# Editing a nanobody against a Chamaesiphon acyl carrier protein phosphodiesterase

The target is acyl carrier protein phosphodiesterase from Chamaesiphon: MNWLAHILLSEPTVENRLGNLLGDLVKGKELDGLDIPLRRGVDRHYAIDKFTDTHPIFRISKHRIDKQYSKFAGILIDVIYDHFLVKNWSLYSDTIFTAFTAEISSSFRDYSGEIPQSARAVIDRMINGDWLNSYRYLSGVETALQRIDYRIAVRMGDRIKLVDAMPILEREYLSLDRDFNLFFPQLQHHILHWNNPLLGGVPNGRGG

The starting binder is a nanobody, numbered sequentially along its chain: EVQLVESGGGLVQAGGSLRLSCVASGITVGDAILAWYRQPPGNERDWVATIAEELIDYADSVKGRFTVSRDNAKNTLYLQMNSLEPEDTATYYCWDFKRQIWGQGTLVTVSS

Predicted structure:
Amino acid sequence: MNWLAHILLSEPTVENRLGNLLGDLVKGKELDGLDIPLRRGVDRHYAIDKFTDTHPIFRISKHRIDKQYSKFAGILIDVIYDHFLVKNWSLYSDTIFTAFTAEISSSFRDYSGEIPQSARAVIDRMINGDWLNSYRYLSGVETALQRIDYRIAVRMGDRIKLVDAMPILEREYLSLDRDFNLFFPQLQHHILHWNNPLLGGVPNGRGG
Amino acid sequence: EVQLVESGGGLVQAGGSLRLSCVASGITVGDAILAWYRQPPGNERDWVATIAEELIDYADSVKGRFTVSRDNAKNTLYLQMNSLEPEDTATYYCWDFKRQIWGQGTLVTVSS
């Protein structure tokens, strides 16, 4: 799942919400150095992604993407799913979407705890760039894919442009929206009942 | 009212074949996202396969041995199981993702 879904599925504390985003932003020693409240959010991030990546509906959504993007199909689906989350917001949250994103932005700005400097920089760009609100529109999905393309070009050297998959996402729009609405309630239910492994529980992963 | 009714289970020797049927009512099989799951004795339900329109996906443990198909005129989903192994012994269930409804299941026993 992408960042809007991760924030919504977090416990309603700034540490859990920030920790959930840190699951994408920190690795190795930086991960081991996180305070326990932040690390609980990271663990929740991993549980969300494990359930998503092994879910039969999410696998079907990936199969709708043309073969040339198969290596990145999960990223494409993660990003378009945040758009469908906003489109269907009243089904999945009792909040007003813009009030929710304003609360998130305010709480992240006011957070005084320690996080890795590189992660703080990315979170500040997300807030200042209003990334969560941009998912209302397919132009926000396009902009998100352009940001990912920049990071891929820096690391990989190969020039696959995920933004060029926008016509595929538009072709599959209705089918992917249906997939999301069948999938997301199951993810919400799973995460609501999920046990944190730092509390001694075994993760409830059922392989598909 | 949606109902799913599985049939075609039974006792088969290892290496044998069976075809399971799931007859649906209250939904159109051709429009639905449907799955096969199985529950080995004393274990949890495991995903087997999913069908959505013309797209079909299989669990790695059955890929190449099991085939999903449907007959829209009979409103029926099929699971063709070939090269059966004792590890395939389970109660097999049909599942509708939209309504989260299970069938009653059909028992498959594969003997050595």
């Amino acid at each position: 799942m992408n960042w809007l879904a991760h924030i919504l599925l977090s416990e309603p504390t700034v540490e859990n919400r920030l920790g959930n985003l840190l699951g994408d932003l920190v690795k190795g020693k930086e991960l081991d150095g996180l305070d326990i409240p932040l690390r609980r959010g990271v663990d929740r991030h991993y549980a969300i992604d494990k359930f998503t990546d092994t879910h039969p509906i999410f696998r079907i959504s990936k199969h709708r993407i043309d073969k040339q993007y198969s290596k990145f199909a999960g990223i494409l689906i993660d990003v378009i799913y945040d758009h469908f989350l906003v489109k269907n917001w009243s089904l999945y949250s009792d909040t007003i979407f813009t009030a929710f994103t304003a609360e998130i932005s305010s709480s992240f700005r006011d957070y005084s705890g320690e996080i890795p400097q590189s992660a703080r920089a990315v979170i500040d760009r997300m807030i200042n760039g209003d990334w969560l609100n941009s998912y209302r529109y397919l132009s926000g999905v396009e902009t998100a894919l352009q940001r990912i393309d920049y990071r891929i070009a820096v690391r990989m050297g190969d020039r696959i442009k995920l933004v060029d998959a926008m016509p595929i996402l538009e072709r599959e729009y209705l089918s992917l929206d249906r997939d999301f609405n069948l999938f997301f309630p199951q993810l919400q239910h799973h995460i609501l009942h999920w046990n944190n492994p730092l509390l001694g529980g075994v993760p409830n992963g059922r392989g598909g | 009212e949606v109902q799913l009714v599985e049939s075609g289970g039974g006792l088969v020797q290892a290496g044998g074949s069976l075809r399971l049927s799931c007859v649906a009512s209250g939904i159109t099989v051709g429009d639905a996202i449907l799955a096969w799951y199985r529950q080995p004795p004393g274990n949890e339900r495991d995903w087997v396969a999913t069908i959505a329109e013309e797209l079909i996906d299989y669990a790695d443990s059955v890929k190449g041995r099991f085939t999903v198909s449907r007959d829209n005129a009979k409103n029926t989903l099929y699971l063709q199981m070939n090269s059966l192994e004792p590890e395939d012994t389970a109660t097999y269930y049909c599942w509708d993702f939209k309504r989260q409804i299970w069938g009653q299941g059909t028992l498959v026993t594969v003997s050595s």

Nothing here is measured in a lab: every structure and every outcome is a computed prediction.

Round 1. When L55F is introduced into the starting design, predicted binding is greatly weakened. The binder's L55, in CDR2, rests against H63 and R64 on a target helix. With phenylalanine there, no reliable pose emerges, so there are no new contacts to inspect. A rigid ring may simply be too bulky for this spot, and the starting sequence remains the working design.

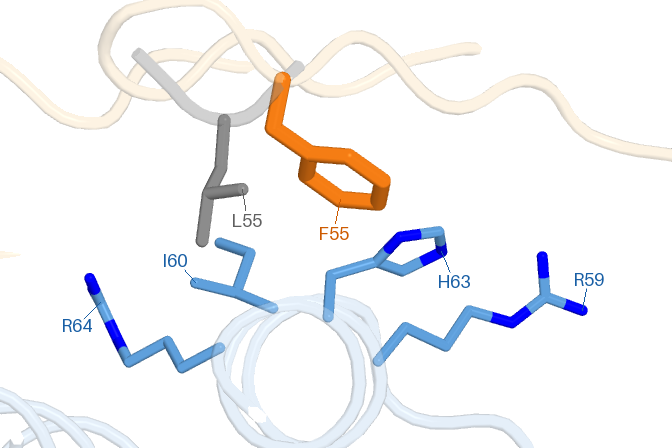
L55F beside target R59, I60, H63 and R64, with the old side chain in gray, the new one in orange and the target's residues in blue. In every panel, a dashed line is a polar contact in that particular model; the text counts only contacts that most of the models share.

Round 2. F97L in the binder's CDR3 weakens predicted binding. F97 lies against the target's P56 and I57, whereas leucine reaches only I57, and the binder's I33 also loses touch with target L182. Leucine is still hydrophobic, but it lacks the flat face that probably lets phenylalanine cover a proline ring and its neighbor together. The working design keeps F97.

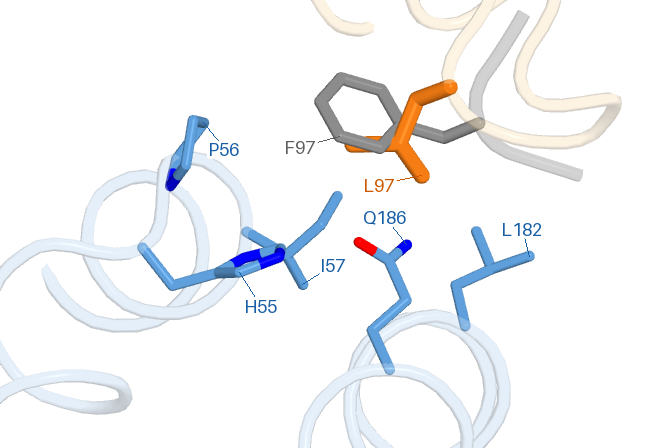
F97L with target H55, P56, I57, L182 and Q186.

Round 3. The model suggests that L55I leaves affinity much higher than before. Isoleucine keeps leucine's contacts with target H63 and R64 and adds I60, a hydrophobic residue on the same helix face. The two side chains are the same size, so the gain likely comes from shape: isoleucine branches closer to the backbone, which seems to put carbon where I60 can meet it. L55I joins the working design.

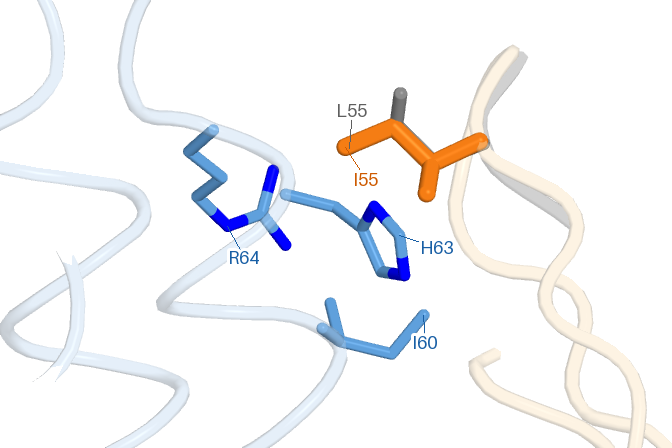
L55I with target I60, H63 and R64.

Round 4. Think of A52Y as a large downgrade to predicted binding. The binder's A52, in CDR2, touches target I60 with nothing more than a methyl group, and the tyrosine variant cannot be placed on the target with confidence. An alanine that already reaches its partner suggests a close approach, with little room for a ring. A52 stays.

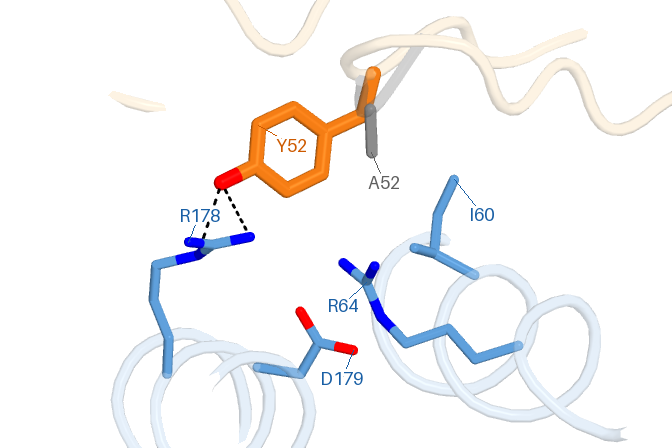
A52Y with target I60, R64, R178 and D179.

Round 5. When F97I goes into the working design, modelled binding is weakened. F97 now touches target H55 as well as P56 and I57, and isoleucine holds on to I57 alone. The binder's I33, in CDR1, also comes away from target R178 and L182. The branching that suited position 55 appears to be a poor substitute for a ring here, and the edit is dropped.

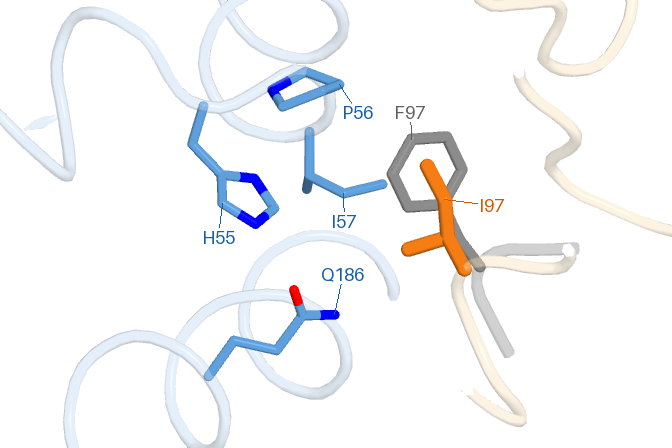
F97I with target H55, P56, I57 and Q186.

Round 6. F97M in the binder sharply weakens predicted binding. Methionine reaches target H55 and I57 but misses P56 between them, and the binder's I33 again loses R178 and L182. It keeps more of phenylalanine's partners than isoleucine did yet fares worse, so the contacts alone do not explain the size of the drop. F97 is retained.

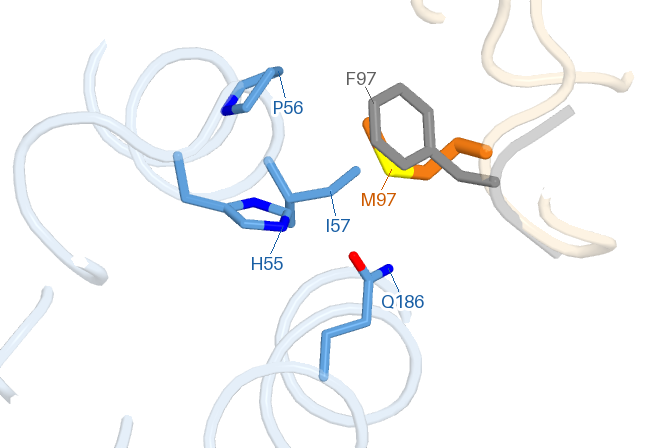
F97M with target H55, P56, I57 and Q186.

Round 7. The model suggests that E53I leaves affinity far lower than before. The binder's E53, in CDR2, forms salt bridges with target R64 and R178, tying together two stretches that are far apart in sequence. Isoleucine offers neither arginine a charge, and the variant has no dependable pose. Losing that link is the likely cause, and the working design keeps its glutamate.

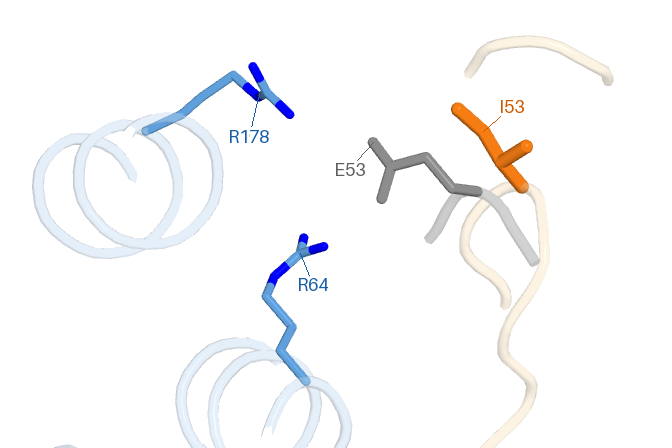
E53I with target R64 and R178.

Round 8. Think of I55Y as a major downgrade to computed binding. The binder's I55 fits against target I60, H63 and R64, while tyrosine yields no convincing complex. This echoes the phenylalanine of round 1 and supports the idea that the site suits a compact aliphatic side chain better than a ring. The edit is set aside.

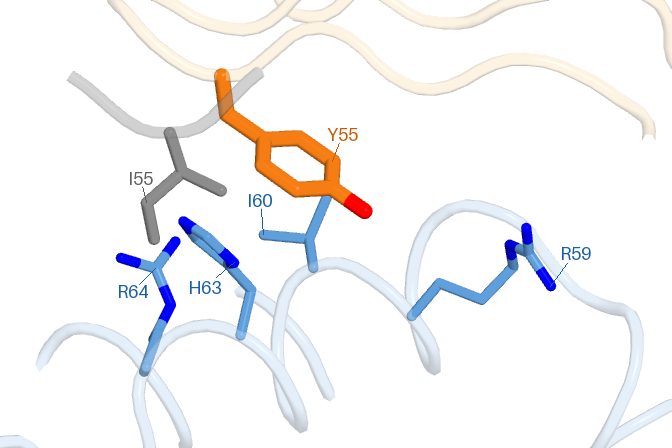
I55Y with target R59, I60, H63 and R64.

Round 9. With D57R in the working design, predicted binding is severely weakened. The binder's D57, in CDR2, lies against target R59 and H63, making a salt bridge to the first and a hydrogen bond to the second. The arginine variant gives no trustworthy pose. It plausibly turns attraction to R59 into repulsion, while also adding a much longer side chain. D57 stays.

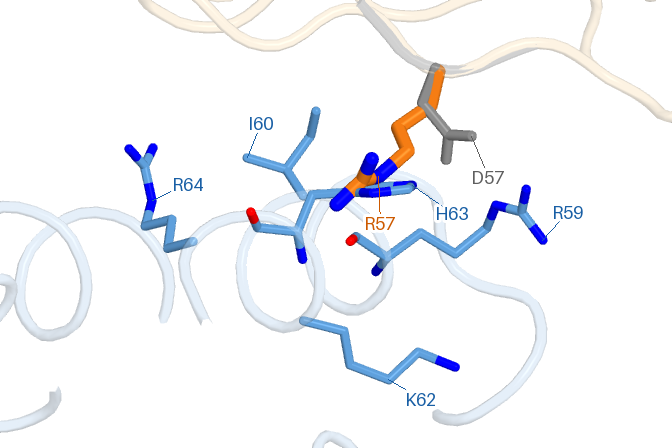
D57R, with the variant laid onto the earlier design's pose, near target R59, I60, K62, H63 and R64.

Round 10. K98A in the binder's CDR3 strengthens predicted binding. Lysine presses against target L182, whereas alanine only grazes it, so the contacts do not account for the gain. One possibility is that a long, flexible, positively charged side chain costs more than it contributes beside a hydrophobic residue on an arginine-rich surface. K98A is carried into the working design.

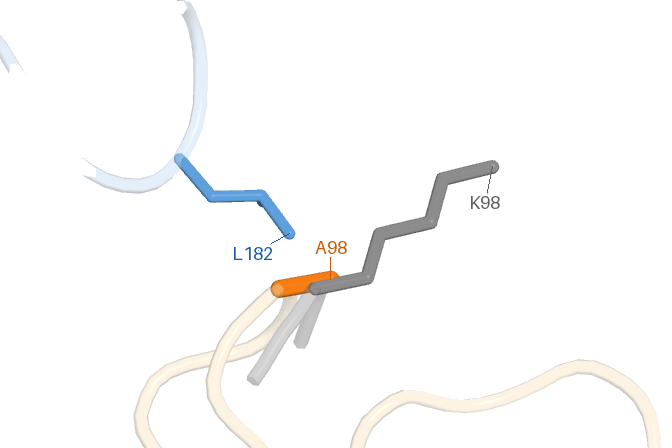
K98A with target L182.

Round 11. The model suggests that A98T leaves affinity about where it was. Threonine, like alanine, makes only glancing contact with target L182, and its hydroxyl picks up no new partner. Both small, uncharged residues seem acceptable here, which fits the idea that the previous gain came from removing lysine. With nothing to choose between them, the working design keeps A98.

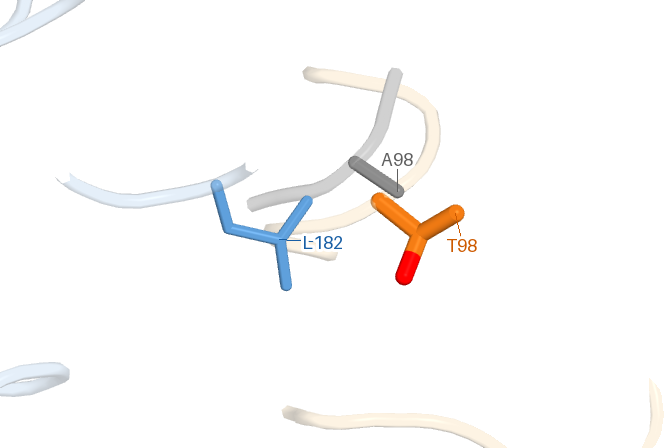
A98T with target L182.

Round 12. Think of F97Y as a large downgrade to expected binding. Tyrosine adds just a hydroxyl, but the binder shifts on the target. The residue keeps target I57, gives up P56, and instead touches L182 and hydrogen-bonds to D179. The hydroxyl may be hard to accommodate in the original position, and the new hydrogen bond evidently does not make up for the move. F97 remains.

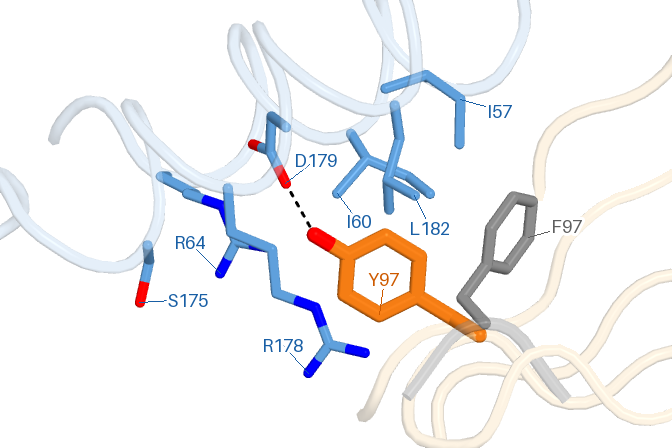
F97Y, with the old binder laid onto the new pose, among target I57, I60, R64, S175, R178, D179 and L182.

Round 13. When E53Y is introduced, predicted binding is much weakened. The salt bridges to target R64 and R178 disappear, and tyrosine merely brushes R178. The pose shifts, and the binder's I33 loses its own contact with R178. Aromatic rings can stack against arginine, but here that seems no replacement for a negative charge. The edit is discarded.

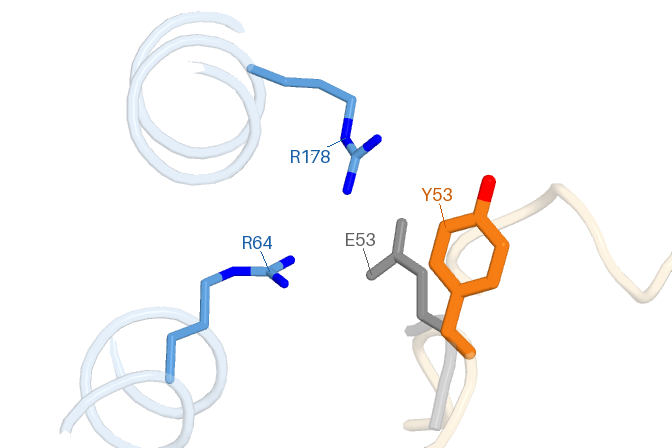
E53Y with target R64 and R178.

Round 14. E53D in the binder leaves predicted binding essentially as is. Aspartate is one carbon shorter than glutamate, yet it still forms salt bridges with both target R64 and R178, perhaps because long arginine side chains can adjust to meet it. Set beside the isoleucine and tyrosine results, this suggests that charge matters more than exact length. The working design keeps E53.

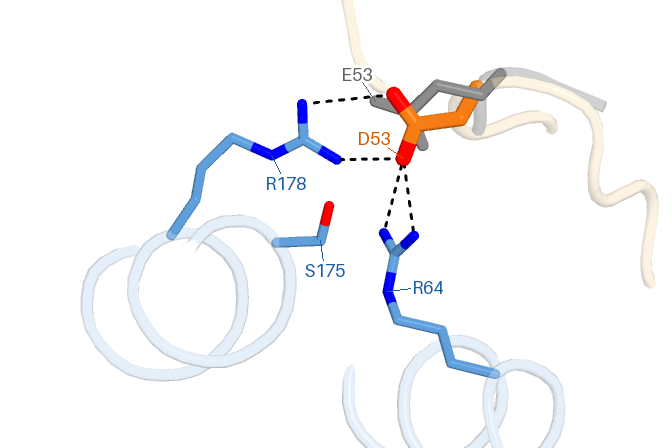
E53D with target R64, S175 and R178.

Round 15. The model suggests that I55Y, now tried with A98 in place, leaves affinity far lower than before. This time there is a pose to read, and it has shifted. Tyrosine touches target I60 and H63 but not R64. Elsewhere, the binder's E53 loses its salt bridge to R64, its T50 loses I60, and its I33 loses R178. The ring appears to pry its neighbors off the target, so I55 stays.

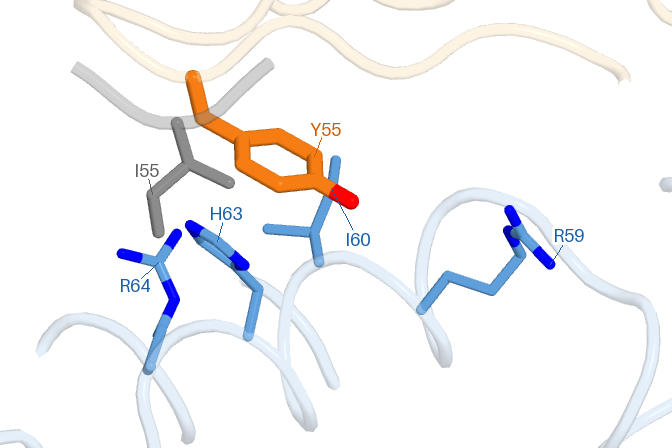
I55Y with target R59, I60, H63 and R64.

Round 16. Think of I33V as a neutral edit for predicted binding. The binder's I33 touches target I57, R178 and L182, while the shorter valine keeps only L182. That those losses make so little difference suggests they are minor contacts, and that I33's lost contacts in earlier rounds may have been more symptom than cause. I33 remains in the working design.

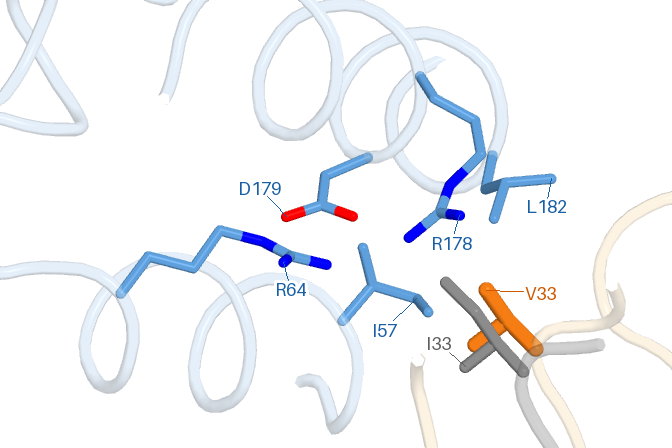
I33V with target I57, R64, R178, D179 and L182.

Round 17. When F97W enters the working design, modelled binding is greatly weakened. The binder adopts a different pose, in which tryptophan touches target F51, H55 and P56 and no longer meets I57. The double ring probably cannot fit where phenylalanine sat. Together with the tyrosine result, this indicates that being aromatic is not enough, and F97 is kept.

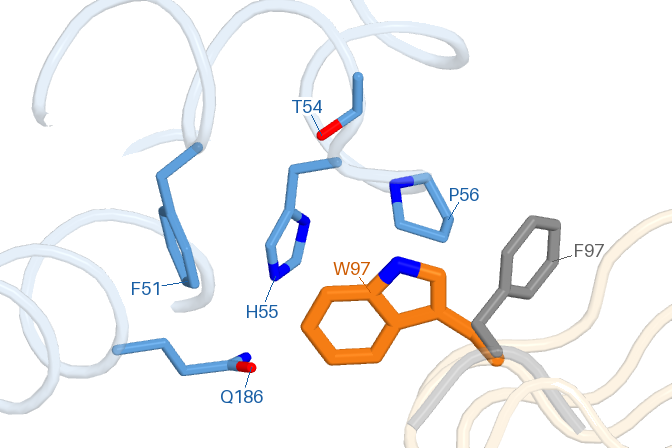
F97W, with the old binder laid onto the new pose, near target F51, T54, H55, P56 and Q186.

Round 18. F97L, revisited in a binder carrying I55 and A98, markedly weakens predicted binding. As in round 2, leucine keeps target I57 and loses P56. It gains a backbone hydrogen bond to target Q186, and the binder's A98 settles against L182, while its I33 loses target I57. The additions apparently cannot replace the ring's fit over P56 and I57, so the edit is not kept.

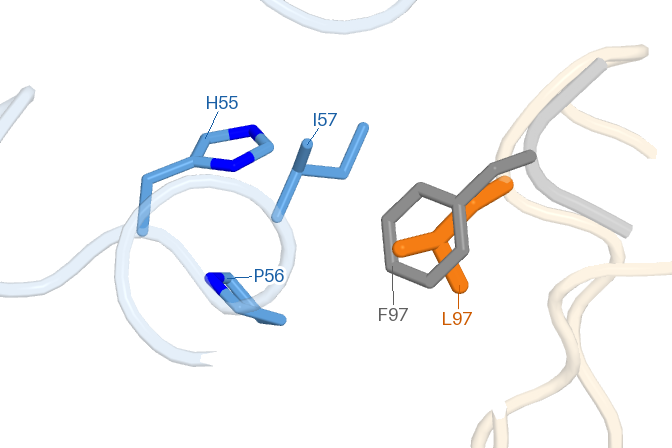
F97L with target H55, P56 and I57.

The best design overall carries L55I and K98A. It is predicted to bind far better than the starting design, and its interface is modelled with confidence.

Its sequence is: EVQLVESGGGLVQAGGSLRLSCVASGITVGDAILAWYRQPPGNERDWVATIAEEIIDYADSVKGRFTVSRDNAKNTLYLQMNSLEPEDTATYYCWDFARQIWGQGTLVTVSS

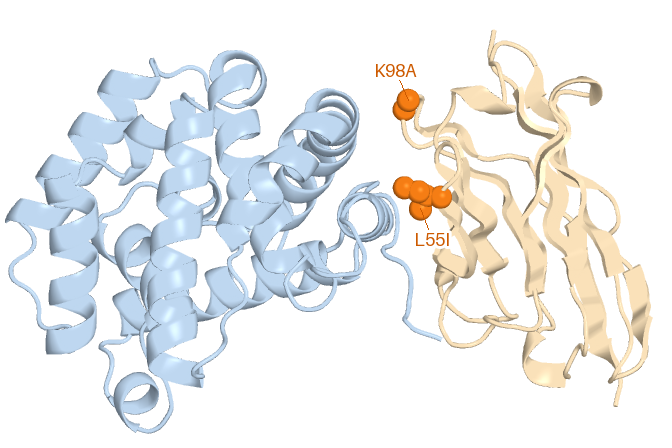
The whole final complex, with the target in pale blue, the binder in pale orange and the side chains that differ from the start as orange spheres.

So what does this target want? The predictions favor a binder that fits closely along the helix from target P56 to R64 and reaches across to R178 and L182. The hydrophobic contacts appear to depend on shape. At binder position 97, phenylalanine covers target P56 and I57 and outperforms leucine, isoleucine, methionine, tyrosine and tryptophan. At binder position 55, isoleucine is the best residue tried, meeting target I60, H63 and R64. The binder's small A52 and its T50 also lie against I60.

Around that core, the predictions favor acids facing the target's arginines: glutamate or aspartate at binder position 53 for R64 and R178, and aspartate at 57 for R59 and H63. Near target L182 there is more latitude, with alanine or threonine at binder position 98 and isoleucine or valine at 33.

Other contacts in the final model were never tested by an edit. The binder's W47 rests on target P56, R59 and G205, its D46 pairs with R206, its Y58 makes a backbone hydrogen bond with R59, and its W95 touches V202.

The changes to avoid, going by these predictions, are aromatic rings at binder positions 52 and 55, losing the negative charge at 53, reversing it at 57, lysine at 98, and any of the tested replacements for F97.